The binder covered a mostly helical surface of a DUF86 domain-containing protein from Candidatus Marsarchaeota group 2. The site ran from a tryptophan bordered by basic side chains, across an acidic stretch, to a small nonpolar patch.

Target sequence: MSEEEFWSCYSEIEEAAHSSFEEFASSDKLLDKALEGIRGCLRVTEGEAKRLAERMGLDVNGNIIELSWVLAKARVISPKLLDDLEDVYAISQKGADRLTVYSALIRSMEVIEALWSSVRSQLNEPTHR

Starting minibinder: MKYDFDLSSMNDTELRILRKRLKKLAENTEDDEELDEIIDAMREVFREIRRRGLFIFDFFDLN

Modelled complex:
């Protein structure tokens, strides 16, 4: 199920975030786990966001960033999320130095979870005419 | 307010201040047409930030 996949990916980020910077800086595996966890969460959330946008008759073309613009204009998600999501997405696609990745982990988790929750909440709402 | 900014002329600090102002305006507007315009302006600011190779917020403030 998509929810199970989401939380599995989220836990990978959480593991990296709970390590010390010394552990993180010295472990290619923790860095990879953090980045793959972020990518996985975004991939699963993008699929759900596309389902929601389609149901609402909105534009479904594009990645999670373009979907986030569409959803913010429709008031599904708060504009507060757009800044942080852009940074999280950039980290997931291009990476960043280890200090930047580690420093962003907690906020990445918060943003990813907030986005996921907003999309899932709307998907669970009854459809209006 | 007109959302046609000369972004290339702004330094990094001015750009980040503009970004924060746009976000606050988007949070506080009740007019859907205005919200669309503000979010489009935020997209343009995001594009400029990425062109410079920057992140939107200063991660060093998270230390």
């Amino acid at each position: 199920m998509s929810e199970e996949e989401f939380w599995s990916c989220y836990s990978e980020i959480e593991e990296a975030a709970h390590s010390s910077f010394e552990e993180f800086a010295s472990s290619d595996k923790l860095l990879d786990k953090a980045l793959e966890g972020i990518r996985g969460c975004l991939r699963v959330t993008e699929g759900e966001a596309k389902r929601l946008a389609e149901r609402m008759g909105l534009d479904v073309n594009g990645n999670i960033i373009e979907l986030s613009w569409v959803l913010a204009k429709a008031r599904v998600i708060s504009p507060k999320l757009l800044d942080d999501l852009e940074d999280v997405y950039a980290i997931s696609q291009k990476g960043a130095d280890r200090l930047t990745v580690y420093s962003a982990l907690i906020r990445s988790m918060e943003v990813i979870e907030a986005l996921w929750s907003s999309v899932r909440s709307q998907l669970n709402e009854p459809t209006h005419r | 307010m007109k959302y046609d900014f000369d972004l290339s002329s702004m330094n990094d600090t001015e750009l980040r201040i503009l970004r924060k102002r746009l976000k606050k305006l988007a949070e506080n507007t009740e007019d859907d047409e205005e919200l669309d315009e503000i979010i489009d302006a935020m997209r343009e600011v995001f594009r400029e930030i990425r062109r410079r190779g920057l992140f939107i917020f200063d991660f060093f403030d998270l230390n």

All structures and binding outcomes described here were predicted by computation, and none was measured.

Two helices and a C-terminal loop of the 63-residue binder formed the starting interface. In helix 1, Arg19 and Lys23 paired with target Asp83. Helix 2 set Ile39, Met42, Arg43 and Phe46 against target Trp69, and the loop lay across target Asp87. Each mutant was compared with its parent, the best design up to that point.

The first mutant, D40Q/R43I/F60I/N63G, came out behind in the prediction. Gln40 reduced a salt bridge with target Lys73 to a hydrogen bond, which may have outweighed removing Arg43's like charge near that lysine. Ile43 still lay against target Trp69, Ile60 only grazed the surface, and position 63 stayed free.

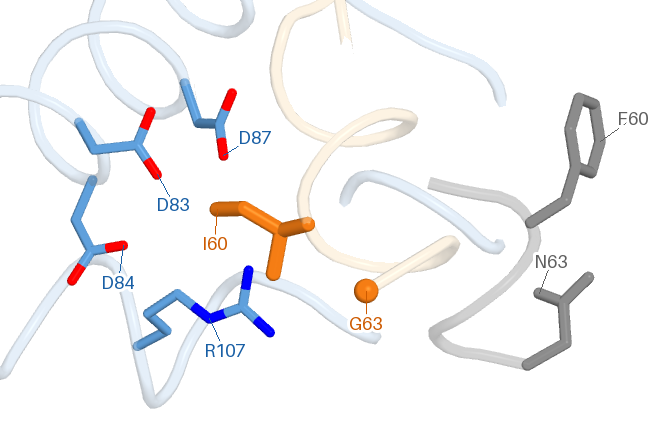
F60I and N63G are shown with target Asp83, Asp84, Asp87 and Arg107, with old side chains gray, new ones orange and target residues blue. These views use one predicted model apiece and draw its polar contacts as dashes; the text follows the consensus of the predictions, so the two can differ.

With I39R and F55N, predicted binding was much weaker. Ile39 had rested on target Trp69, Ala72 and Lys73, and Phe55 on the patch around target Ile91 and Thr100. The mutant could not be placed reliably, plausibly because two hydrophobic contact residues had become polar.

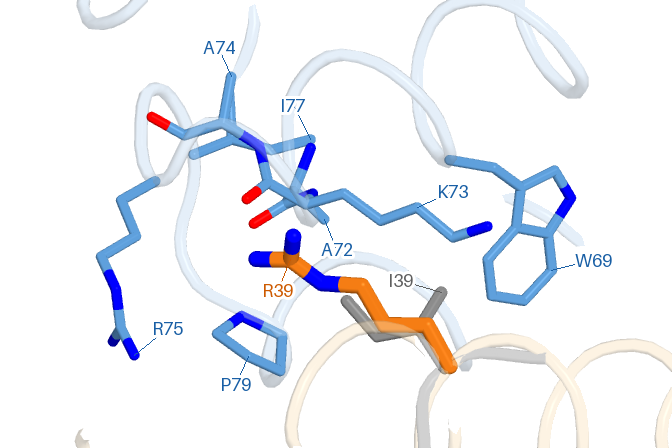
I39R is overlaid on the parent's pose near target Trp69, Ala72 and Lys73.

R43T with I56R gave a poorer predicted binder. Thr43 retained contact with target Trp69, but Arg56 lost the isoleucine's packing against target Asp83 and Glu86 and its backbone hydrogen bond to Asp87. The binder shifted, and the new arginine found no steady partner despite the acidic surface.

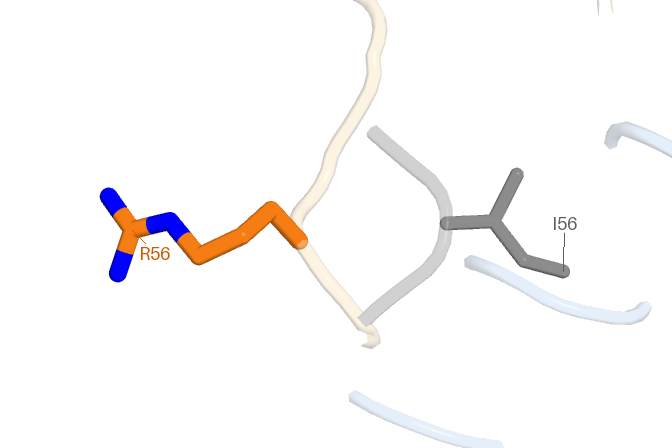
I56R is shown with the parent overlaid on the new pose.

The K23R/F46Y mutant came out ahead in the prediction and became the parent. Arg23 kept the salt bridge to target Asp83 and additionally reached Pro79. Tyr46 stayed against target Trp69 and Glu86 while exchanging Leu82 and Asp83 for Ile65. Both mutations preserved the character of the side chain while extending its reach, and either could have supplied the gain.

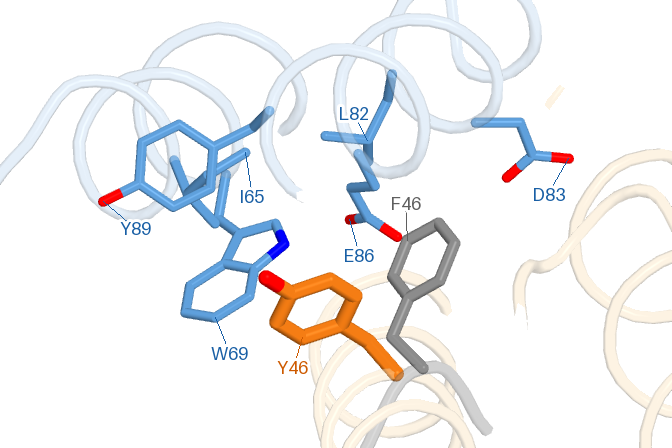
F46Y is shown among target Ile65, Trp69, Leu82, Asp83 and Glu86.

Combining D32E, I39Q, I56H and F60K made predicted binding far weaker, and no dependable pose emerged. In the parent, Ile39 touched target Trp69, Ile56 lay along the acidic stretch, and Phe60 contacted target Ile91 and Ala104. Losing these nonpolar groups probably mattered more than lengthening the acid paired with target Arg75.

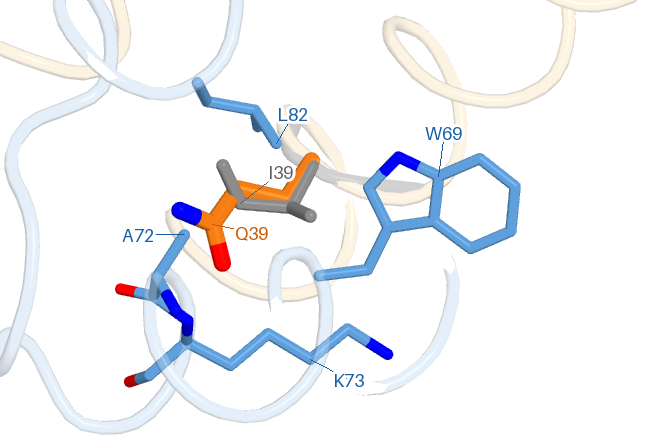
I39Q is overlaid on the parent's pose beside target Trp69, Ala72, Lys73 and Leu82.

R23K and F55I together fell far behind in the prediction. Lys23 held the salt bridge to target Asp83 but left Pro79 and Lys80. In a shifted pose, Ile55 touched target Ala90 and Lys94 and lacked the phenylalanine's contacts with Asp87, Ile91 and Thr100, suggesting that a branched side chain substituted poorly for the ring.

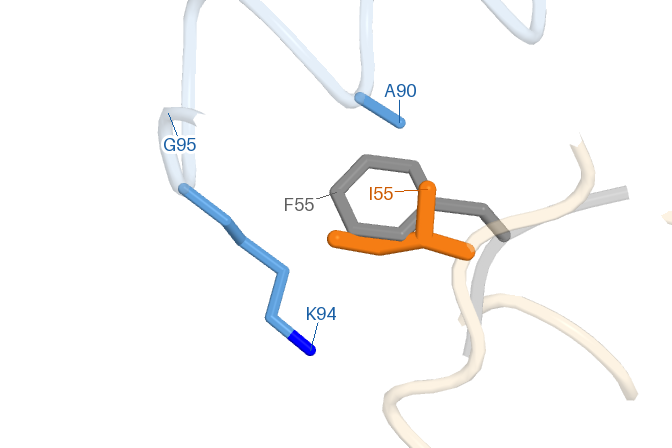
F55I is shown near target Ala90, Lys94 and Gly95.

Predicted binding was essentially unchanged by R19Y with F57K. Tyr19 replaced salt bridges to target Asp83 and Glu86 with packing and a hydrogen bond. Lys57 traded the ring's packing for a salt bridge to target Asp84 and kept the backbone bond to Asp87. Charge pairing gained in the loop may have offset that lost from helix 1. The parent was retained.

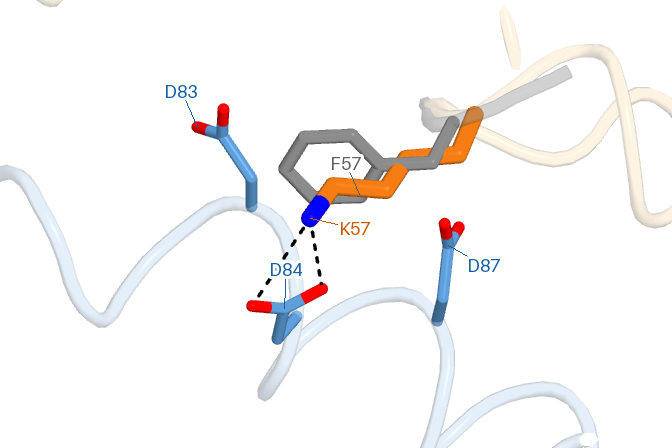
F57K is shown beside target Asp83, Asp84 and Asp87.

The D31P/D32E/D40T/R50Q mutant was a much poorer predicted binder, with no trustworthy placement. Asp32, Asp40 and Arg50 had tied helix 2 to target Arg75, Lys73 and Asp87, respectively. Neutralizing two of these binder charges was a likely cost, although the effect of proline at the start of the helix could not be separated.

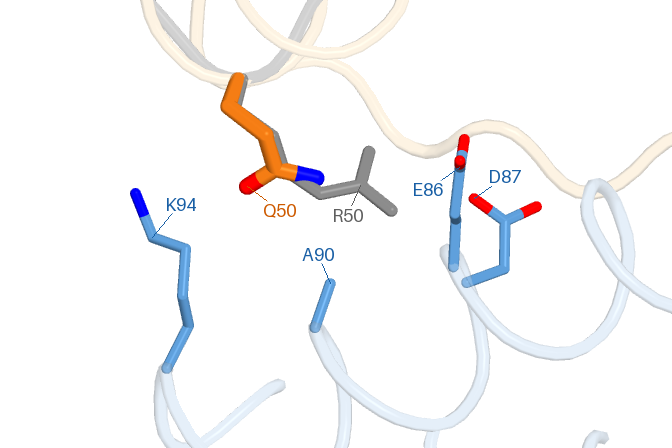
R50Q is overlaid on the parent's pose near target Glu86, Asp87, Ala90 and Lys94.

R19K plus L35Q also left predicted binding much weaker. Lys19 paired with target Asp83 alone, whereas arginine's broader charged group had also engaged Glu86. Gln35 hydrogen-bonded to target Arg75 but gave up leucine's packing against Lys73 and Arg75, whose long aliphatic stems may suit a nonpolar neighbor.

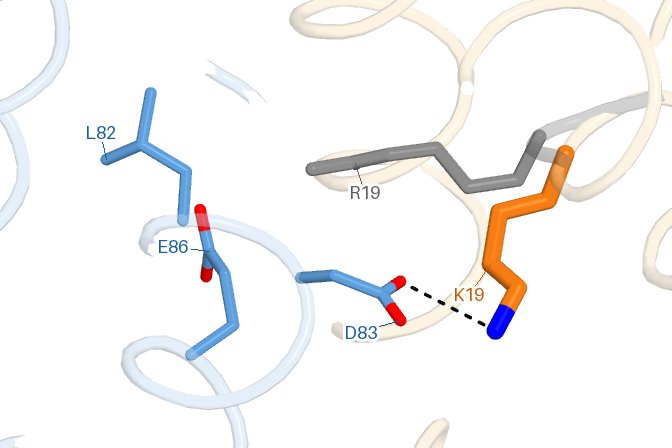
R19K is shown with target Leu82, Asp83 and Glu86.

The E30Q/D36A mutant finished about level with the parent in the prediction and was not carried forward. Gln30, between the helices, kept the backbone hydrogen bond to target Arg75, and Ala36 still touched target Lys73. Neither original acid had formed a salt bridge in this parent, which may explain the tolerance.

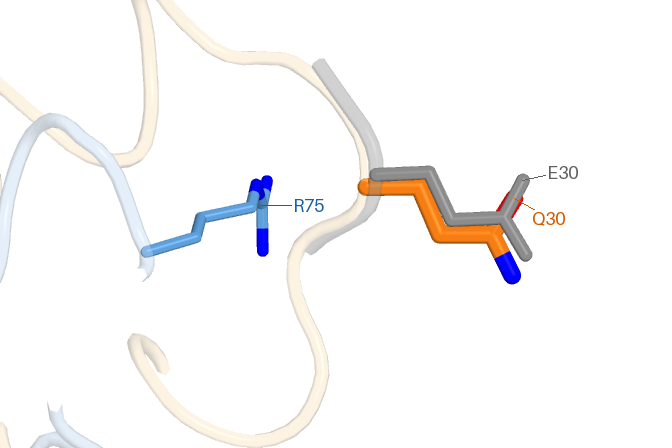
E30Q is shown next to target Arg75.

F55W with F60L made little difference to predicted binding, so the parent stood. Trp55 preserved contacts with target Asp87, Ile91 and Thr100. Leu60 left target Ile91 but stayed on Asp87 and Ala104 and reached Thr100 and Ser103. The patch apparently accepted different hydrophobic shapes when it remained covered.

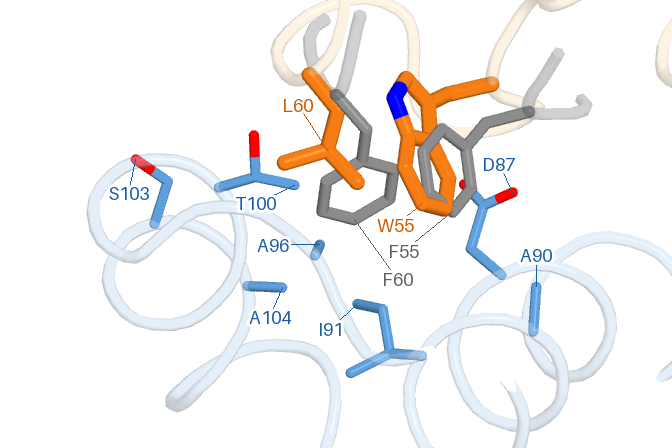
F55W and F60L are shown with target Asp87, Ile91, Thr100 and Ala104.

E27S and Y46N produced a far poorer predicted binder. Ser27 scarcely reached target Pro79, on which the glutamate had rested. Asn46 lost target Ile65 and only brushed Trp69 and Glu86. Removing the central aromatic ring was probably the larger loss, and a new salt bridge from binder Arg43 to target Glu66 did not compensate.

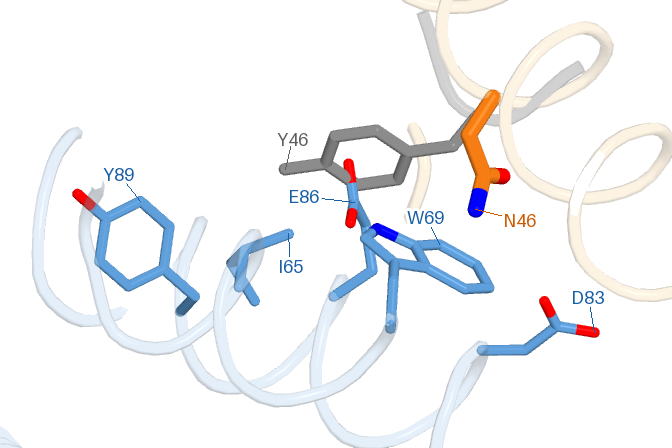
Y46N is shown among target Ile65, Trp69, Asp83 and Glu86.

When R19Y was paired with E30W, the mutant came out far behind in the prediction. Tyr19 lay against target Asp83 without the arginine's salt bridges, while Trp30 maintained the backbone bond to target Arg75. Unlike the earlier Tyr19 mutant, this one had no Lys57 to offer a replacement charge pair. A penalty from the bulky tryptophan was also possible, though the contacts did not show one.

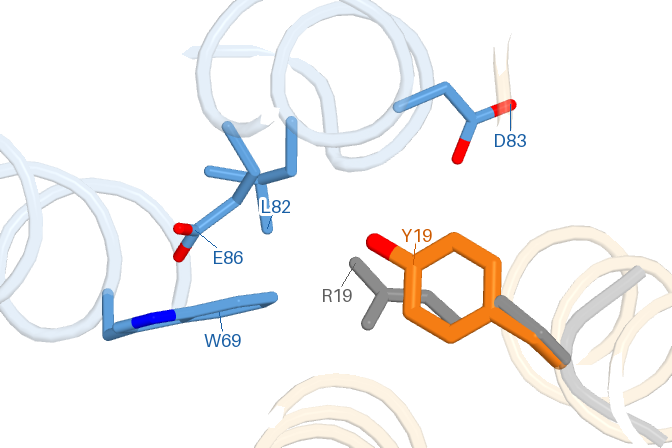
R19Y is shown with target Trp69, Leu82, Asp83 and Glu86.

Predicted binding was stronger with R23K, I56A, F57I and L62D, and this mutant became the parent. Lys23 kept its salt bridge to target Asp83 and Ala56 its backbone bond to target Asp87, but both packed less, and positions 57 and 62 lost steady contact. These local losses did not explain the gain. The binder shifted, however, forming salt bridges from Arg19 to target Asp87 and from Asp36 to target Lys73. A less bulky loop may have permitted this fit.

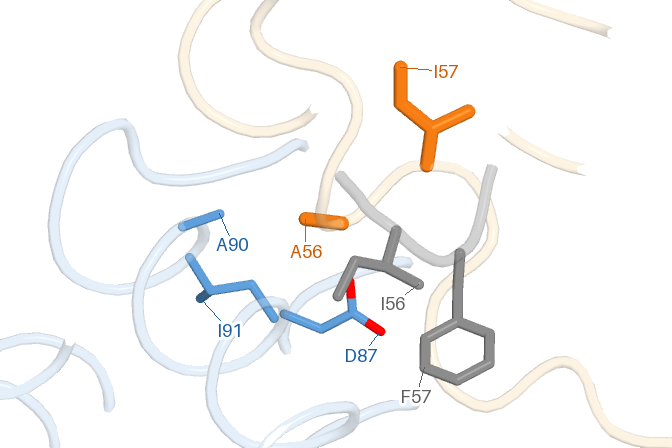
I56A and F57I are shown near target Asp87, Ala90 and Ile91.

Against the new parent, R19Y/E27G/D36E/A56G was a much poorer predicted binder and yielded no reliable pose. Arg19 had bridged target Asp83 and Asp87, Glu27 had touched target Lys80, and Asp36 had paired with target Lys73 and Arg75. Beyond the loss of arginine's charge, the glycines may have loosened helix 1 and the loop backbone bonded to target Asp87.

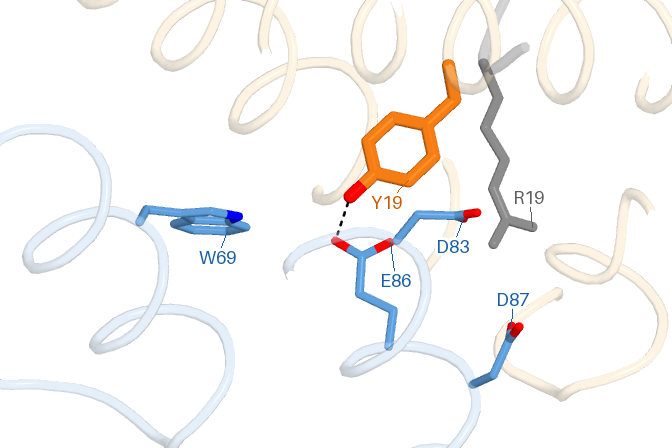
R19Y is shown with target Trp69, Asp83, Glu86 and Asp87.

The combination of K23R, E27D, F55W and F59G came out far behind in the prediction. In a shifted pose, Arg23 and Asp27 both bonded to target Lys80, and Trp55 reached target Ile91 and Thr100. Gly59, however, lost the phenylalanine's contacts with target Asp87, Thr100 and Ala104, and binder Arg19 exchanged target Asp87 for Asp84. Because Arg23 and Trp55 had been tolerated earlier, F59G was the leading suspect, though it was not tested alone.

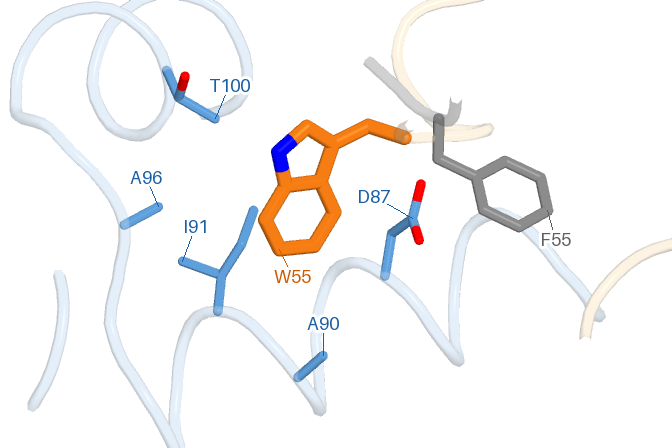
F55W is shown beside target Asp87, Ala90, Ile91 and Thr100.

The best design overall carried F46Y, I56A, F57I and L62D, with position 23 restored to lysine. It was a far better predicted binder than the starting design, and its interface was modelled with confidence.

Final sequence: MKYDFDLSSMNDTELRILRKRLKKLAENTEDDEELDEIIDAMREVYREIRRRGLFAIDFFDDN

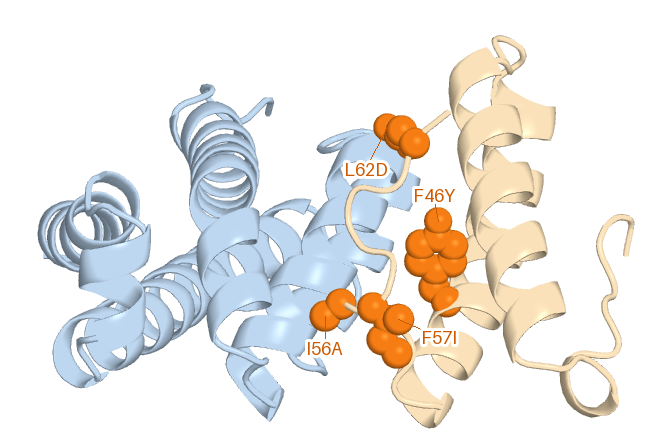
The final complex is shown with the target pale blue, the binder pale orange and side chains that differ from the start as orange spheres.

Taken together, the predictions favored a hydrophobic face on helix 2 around target Trp69, built from Ile39, Met42 and an aromatic residue at 46, with Leu35 against target Arg75. Complementary charges surrounded this core. Binder Arg19 and a basic residue at 23 faced target Asp83, binder acids at 32, 36 and 40 met target Lys73 and Arg75, and binder arginines at 43, 47 and 50 paired with target Glu66. In the loop, the predictions favored backbone hydrogen bonding to target Asp87, an aromatic residue at 55, large hydrophobic residues at 59 and 60, and a nonpolar residue at 56, where alanine sufficed. Since mutations were always combined, these individual preferences remained inferences. The changes to avoid appeared to be polar replacements for the hydrophobic contacts, glycine in the contacting loop, and loss of salt bridges without compensation.